# Questions about a minibinder for protein-L-isoaspartate O-methyltransferase

A tyrosine flanked by two glycines marks this site on protein-L-isoaspartate O-methyltransferase, a protein repair enzyme. The binder has 85 residues and meets it with two helices. All structures and binding effects here are computed, and only experiments could confirm them.

Target: MRDEEEPLKPESPKRGGGESGWRAKRANMVERLVDEGILSSRSIIEAFLSVPRELFLPAAMRAHAYEDEPLPIGYGQTISAPHMVGIMCEALELQGGQKVLEIGCGSGYHAAITASAVGGGGTVFSVERHNRLARAAAANLAKAGIANVRVVEGDGSCGLAKEAPFDRIYVTCAAPRVPPPLVEQLKPGGILLVPVGNIFCELVRIKKDENGGGCSSERLGGCAFVPLRGKYGF

Starting binder: SRAEELYEEFQEEFEEYKEIVEESKERYEAVLAEMKKFGEDEKGSPEYEMLVEIKNEIEALLLFDYGEVLELLDEYLEEKEREAQ

The two are predicted to dock like this:
């Protein structure tokens, strides 16, 4: 839900768009997310300020890049609203140098924010089921200058065992339940975020004990995501 | 050839669009069914508003993806005319 005292007016499309114009819109969006209490961590705020969301959208959608709404990106998928990306990034408790797994790459935007927040010493592996979307996301990341995201085509509901274990795992699709492979691939002391439900879902955060013997679980609120497909999806 | 490549891209996008339509139909019907469970006094609730957002998102996805498929077909036709000259 947008926090709007007055809706942002759609801006006229700008061919090639001025870098300062985009930067101003991005700064305004970040200011609102901070004022709303959605963004609070310095590394995440800096990531949102530096990652050009407009480059992760089809041309037809770019004028709306900095509205706090999900937008269609093709292939039956959306780019998540900025506030949802912010909520998830903050809930992950990201730290520099971490190895992170994303399930559902989409446009690559959420991965770009995460990759920026963990810095060049860290890495985001992002699994995407749709081969064309995976290629488009990789192209978007390259255009945005993001070098520490690895996009992998595959069934993300099984995680990415070859690169496991991960410091952090997050899922950008609704799953019928927490996929067991994702818990297994999480390091001791790691955090997993997964939307759980079919139509109406809740964002679930799982923290694995430092000794790896148990997990704690917390529900972080209602959310809406496209369905996770695959062996442990719908 | 360039025209053949464009037509192959159109065919692939059209097949994916058909899959999106089938998946979206299932989601749309499920969302409408969930929305029917809310009485008039519950239609301001956060839960109902989330269902409305999903419904609107599905409608927007179908229109956007259809438009992209049509753009590829238009590009193919333009290339065929160019080749005929």

Every change is made in the binder, and each mutant is compared with the template, the best design so far.

## p.Ile20Gly

Q: Ile20, in helix 1, rests against target Tyr75 and Gly76. Would p.Ile20Gly be expected to outbind the template?

A: Most likely, yes, and it becomes the template. Gly20 only grazes those residues, and some helix 2 contacts vanish. Lost contacts cannot explain a gain, but perhaps isoleucine crowded the loop.

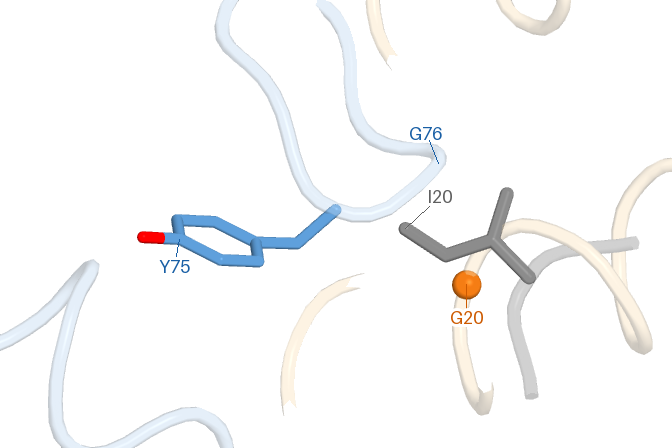
p.Ile20Gly beside Tyr75 and Gly76, with the old side chain gray, the new orange and target residues blue. Each close-up shows one of several predicted models, with close polar atoms joined by dashes; some don't hold up in repeat predictions, and the text doesn't count them.

## p.Glu13Tyr + p.Arg27Lys

Q: In helix 1, Glu13 hydrogen-bonds to target Tyr75 and salt-bridges target Arg132, while Arg27 lies against target Val226 and Pro227. Is predicted binding preserved, improved or reduced by p.Glu13Tyr + p.Arg27Lys?

A: Reduced. Tyr13 touches Tyr75 without either polar bond, and Lys27 merely brushes the Pro227 area. Either loss could be responsible.

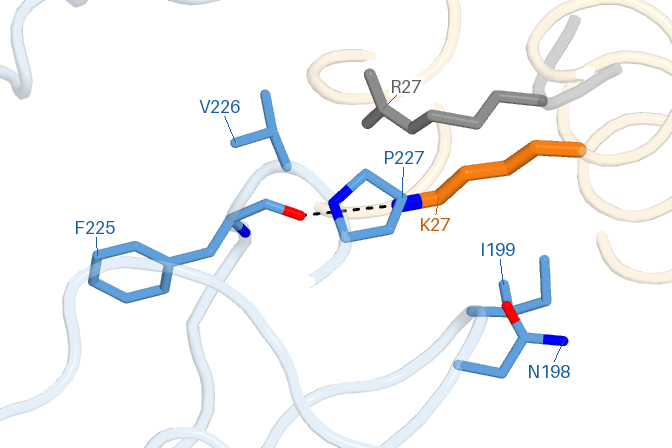
p.Arg27Lys near target Ile199, Val226 and Pro227.

## p.Arg27Phe

Q: Arg27 leans on target Val226 and Pro227. Is p.Arg27Phe a predicted gain-of-affinity change?

A: No, modelled affinity is about the same, so arginine stays. Phe27 meets target Ile199 and Pro227, suggesting that a broad, flat group serves here even without charge.

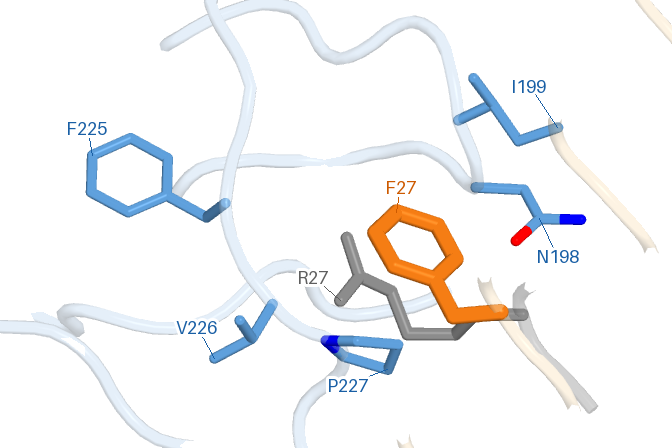
p.Arg27Phe near target Ile199, Val226 and Pro227.

## p.Glu47Arg + p.Leu61Ile

Q: In helix 2, Glu47 skims target Phe200, and Leu61 contacts target Pro72, Gly76 and Thr78. If built, should p.Glu47Arg + p.Leu61Ile beat the template?

A: The prediction is yes, and both changes are kept. Arg47 settles against Phe200, while Ile61 retains Gly76 and Thr78. Arginine may suit an aromatic ring better than glutamate does, but neither change is tested alone.

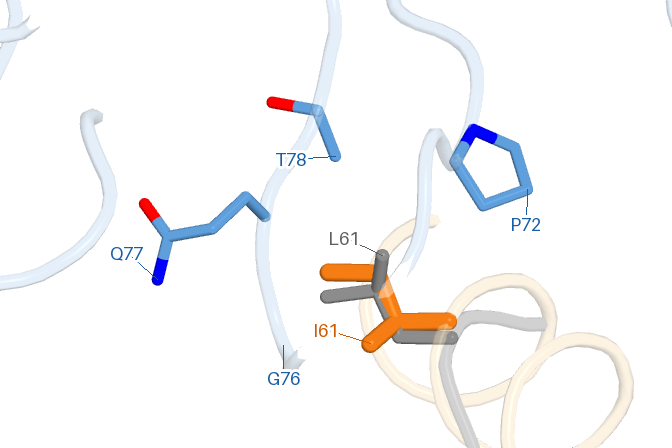
p.Leu61Ile near target Pro72, Gly76, Gln77 and Thr78.

## p.Ala60Arg

Q: Ala60, in helix 2, hardly reaches target Pro72. What does p.Ala60Arg do to computed binding?

A: Binding is preserved, and the template stands. Arg60 forms a salt bridge with target Glu69, but binder Ala30 and Glu57 lose packing, possibly offsetting it.

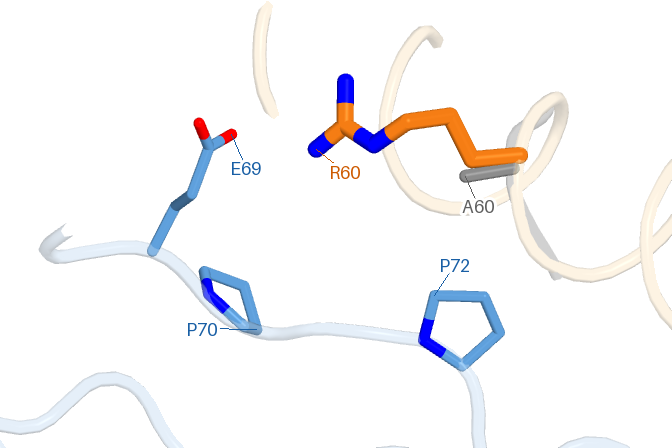
p.Ala60Arg near target Glu69, Pro70 and Pro72.

## p.Lys36Ala

Q: Lys36, in helix 1, has no lasting target contact. Does p.Lys36Ala raise predicted affinity?

A: No, it is essentially unchanged, and lysine stays. Ala36 also lacks a partner, as expected outside the interface.

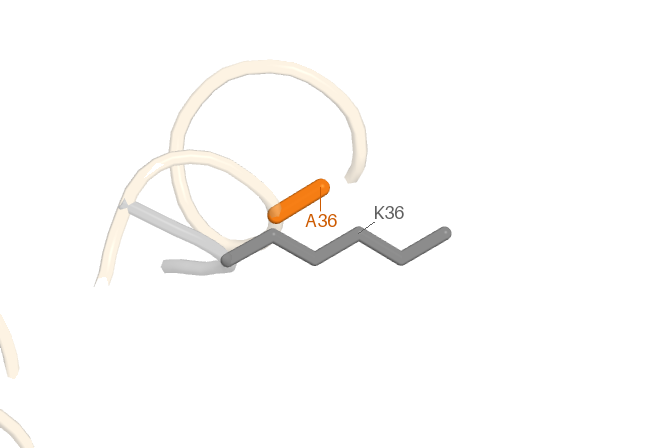
p.Lys36Ala, with no target residue close enough to draw.

## p.Arg47Gln

Q: Arg47 lies against target Phe200. Would a p.Arg47Gln mutant be expected to bind better?

A: Probably not; they would be even, so the template holds. Gln47 keeps the Phe200 contact, implying that positive charge is dispensable here.

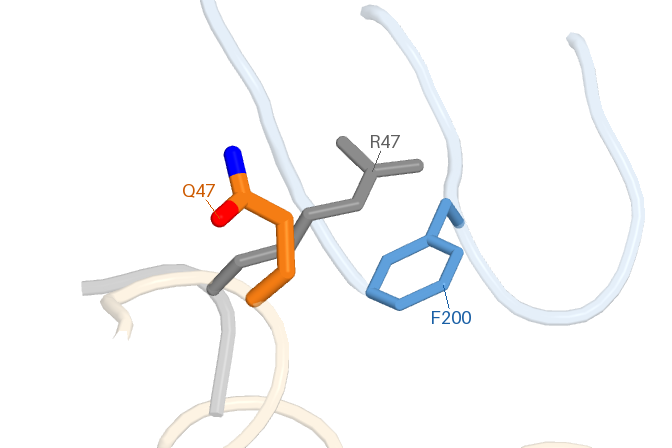
p.Arg47Gln beside target Phe200.

## p.Leu51Lys

Q: Leu51, in helix 2, also touches target Phe200. Does modelled binding hold, rise or fall with p.Leu51Lys?

A: It holds, and leucine remains. Lys51 still meets the ring, plausibly through its hydrocarbon stem. Binder Arg47 and Met50 lose Phe200 while binder Ile54 gains it.

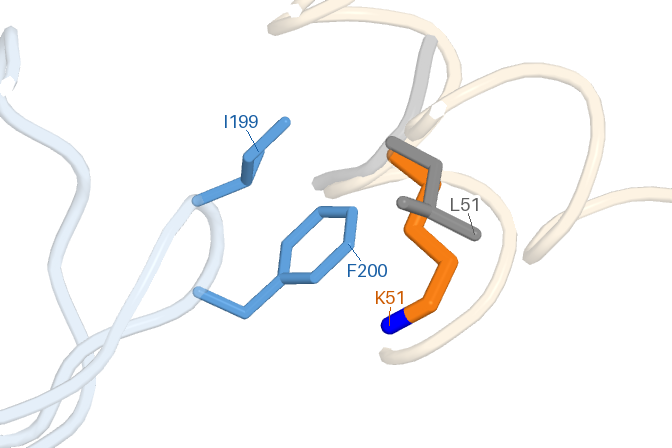
p.Leu51Lys near target Ile199 and Phe200.

## p.Arg27Gln

Q: Arg27 now rests on target Pro227. Is p.Arg27Gln computed to gain affinity?

A: No, predicted affinity drops. Gln27 still reaches Pro227, but other helix 1 contacts disappear, including the salt bridge from binder Glu19 to target Arg129. Glutamine may brace the helix less well than the larger arginine or phenylalanine.

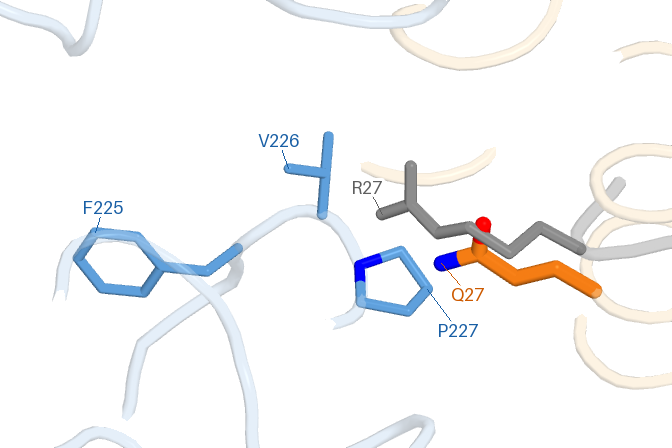
p.Arg27Gln near target Phe225, Val226 and Pro227.

## p.Arg47Trp

Q: Arg47 contacts target Phe200. Assuming p.Arg47Trp were made, would it outdo the template?

A: Probably not; they are predicted to tie, and arginine stays. Trp47 covers Phe200, while binder Val31 and Glu34 lose contacts. A large ring apparently adds nothing over arginine or glutamine.

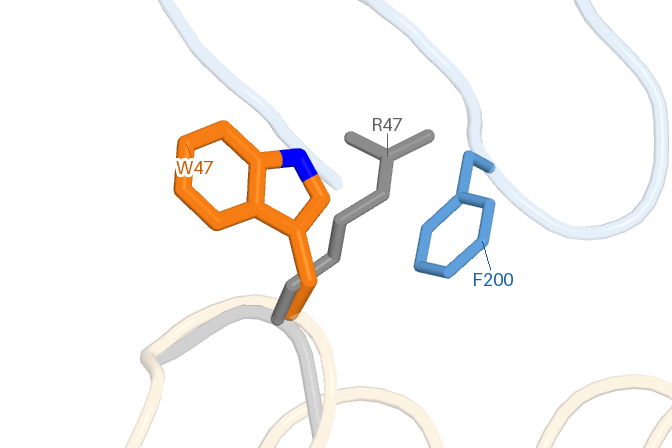
p.Arg47Trp beside target Phe200.

## p.Asp65Asn

Q: Asp65, in helix 2, touches target Gly74 and Tyr75 and hydrogen-bonds to the backbone of Tyr75 and Gly76. How does predicted binding respond to p.Asp65Asn?

A: It is sharply reduced. Asn65 loses those hydrogen bonds and scarcely meets the loop. Backbone NH groups probably need the charged carboxylate, which a neutral amide of similar size cannot replace.

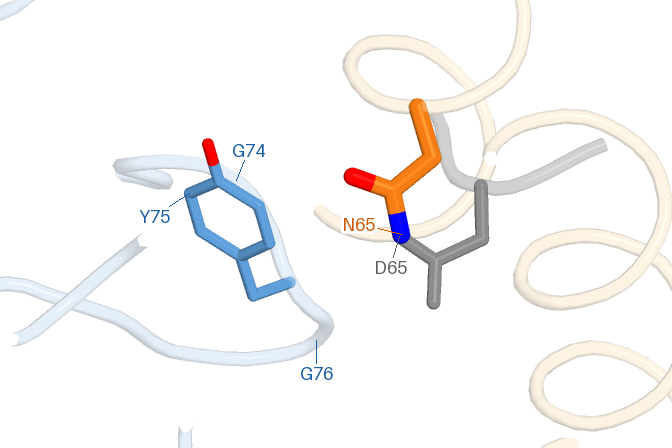
p.Asp65Asn near target Gly74, Tyr75 and Gly76.

## p.Ala30Leu + p.Glu34Lys

Q: In helix 1, Ala30 touches target Ile199 and Glu34 touches target Phe200. Does p.Ala30Leu + p.Glu34Lys bring a modelled affinity gain?

A: No, it is about level, and neither change is kept. Both new side chains contact Ile199, so packing seems redistributed rather than improved.

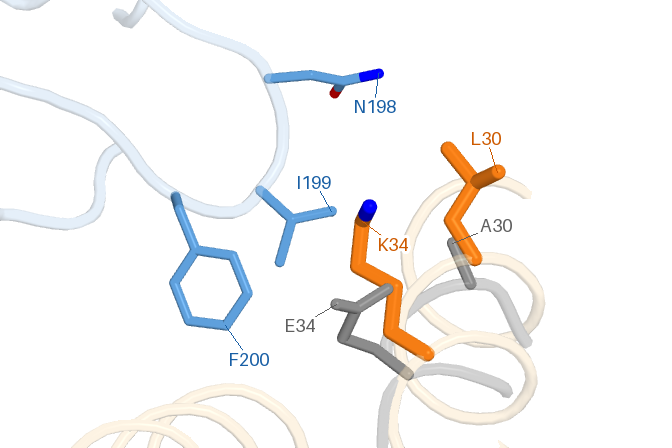
p.Ala30Leu + p.Glu34Lys near target Asn198, Ile199 and Phe200.

## p.Ala30Glu

Q: Ala30 sits against target Ile199. Would p.Ala30Glu be expected to surpass the template?

A: Probably not; they would be even, and alanine stays. Glu30 only brushes target Asn198 and Ile199, suggesting this position contributes little.

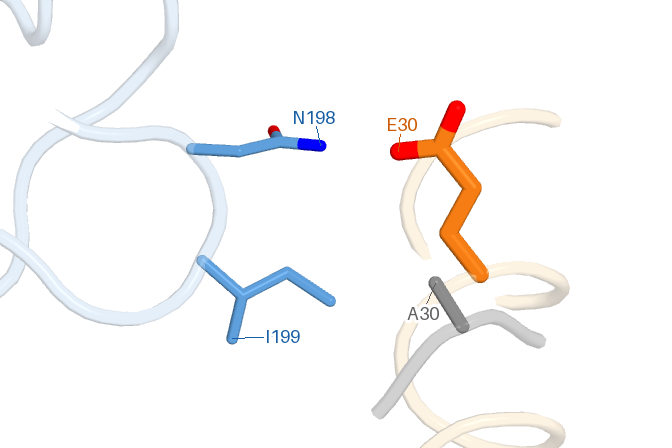
p.Ala30Glu near target Asn198 and Ile199.

## p.Glu13Trp + p.Arg27Glu

Q: Glu13 bonds with target Tyr75 and Arg132, and Arg27 contacts target Pro227. Is computed binding preserved, improved or reduced after p.Glu13Trp + p.Arg27Glu?

A: Greatly reduced. Trp13 touches both partners but makes no hydrogen bond or salt bridge. Glu27 still meets Pro227, though it is smaller than arginine and oppositely charged. Both changes may contribute.

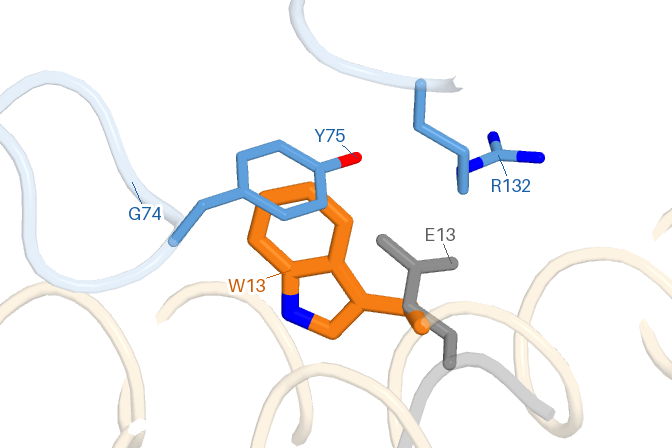
p.Glu13Trp near target Gly74, Tyr75 and Arg132.

## p.Phe64Tyr

Q: Phe64, in helix 2, nestles among target Pro58, Met61, Pro72, Ile73 and Gly74. Is p.Phe64Tyr predicted to increase affinity?

A: No, it is about equal, so phenylalanine stays. Tyr64 keeps the same neighbours, suggesting that the ring does the work and the hydroxyl is simply tolerated.

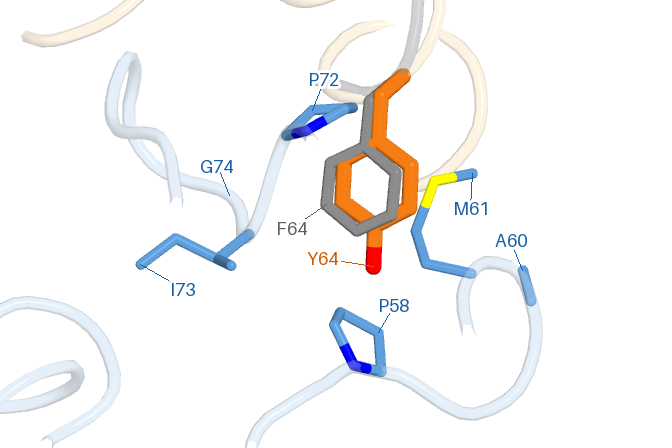
p.Phe64Tyr among target Pro58, Met61, Pro72, Ile73 and Gly74.

## p.Phe14Lys

Q: Phe14, in helix 1, makes no persistent target contact. If built, should p.Phe14Lys bind better than the template?

A: Most likely, by prediction, and it is kept. Lys14 has no steady target partner either, so contacts leave the gain unexplained.

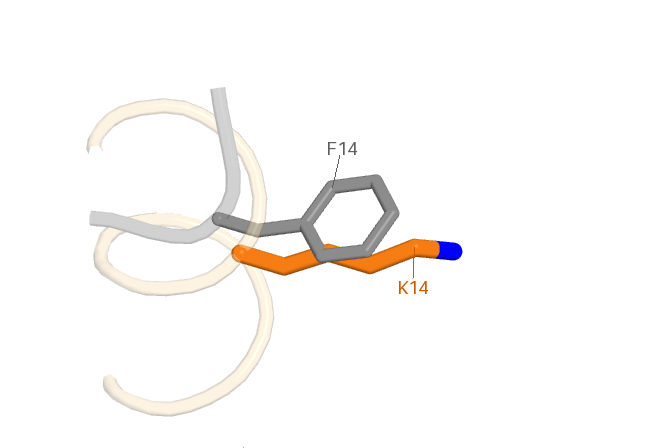
p.Phe14Lys, with no target residue close enough to draw.

## The resulting design

The best design carries p.Phe14Lys + p.Ile20Gly + p.Glu47Arg + p.Leu61Ile. It is predicted to bind far better than the starting binder, with a confidently modelled interface.

Final binder: SRAEELYEEFQEEKEEYKEGVEESKERYEAVLAEMKKFGEDEKGSPRYEMLVEIKNEIEAILLFDYGEVLELLDEYLEEKEREAQ

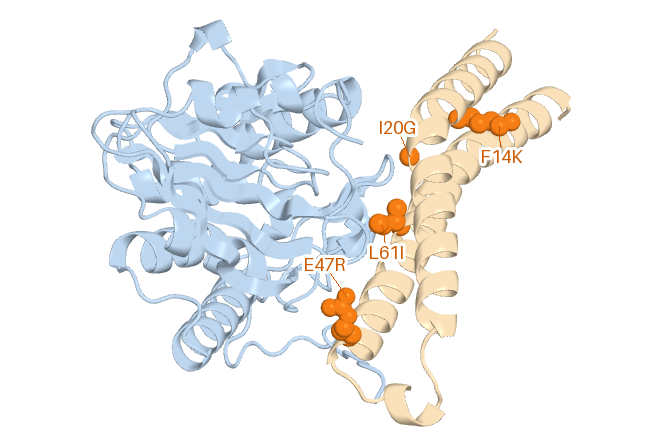
The final complex, with the target pale blue, the binder pale orange and changed side chains as orange spheres.

## What the target wants

Around target Tyr75, the predictions favor binder Asp65 to bond with the backbone, an aromatic ring at binder 64, and glycine over isoleucine at binder 20. They also appear to favor binder Glu13, linking target Tyr75 and Arg132, although it is never changed alone. Binder Ile61 covers target Gly76 and Thr78, while binder Glu19 and Glu23 pair with target Arg129 and Arg229.

Against target Pro227, binder 27 does best with a large, flat-ended side chain, arginine or phenylalanine. Target Phe200 is more permissive, accepting arginine, glutamine or tryptophan at binder 47 and leucine or lysine at 51. Away from the interface, lysine is favored over phenylalanine at binder 14.

The predictions argue against asparagine at binder 65, glutamine at 27, and pairing an aromatic residue at 13 with lysine or glutamate at 27.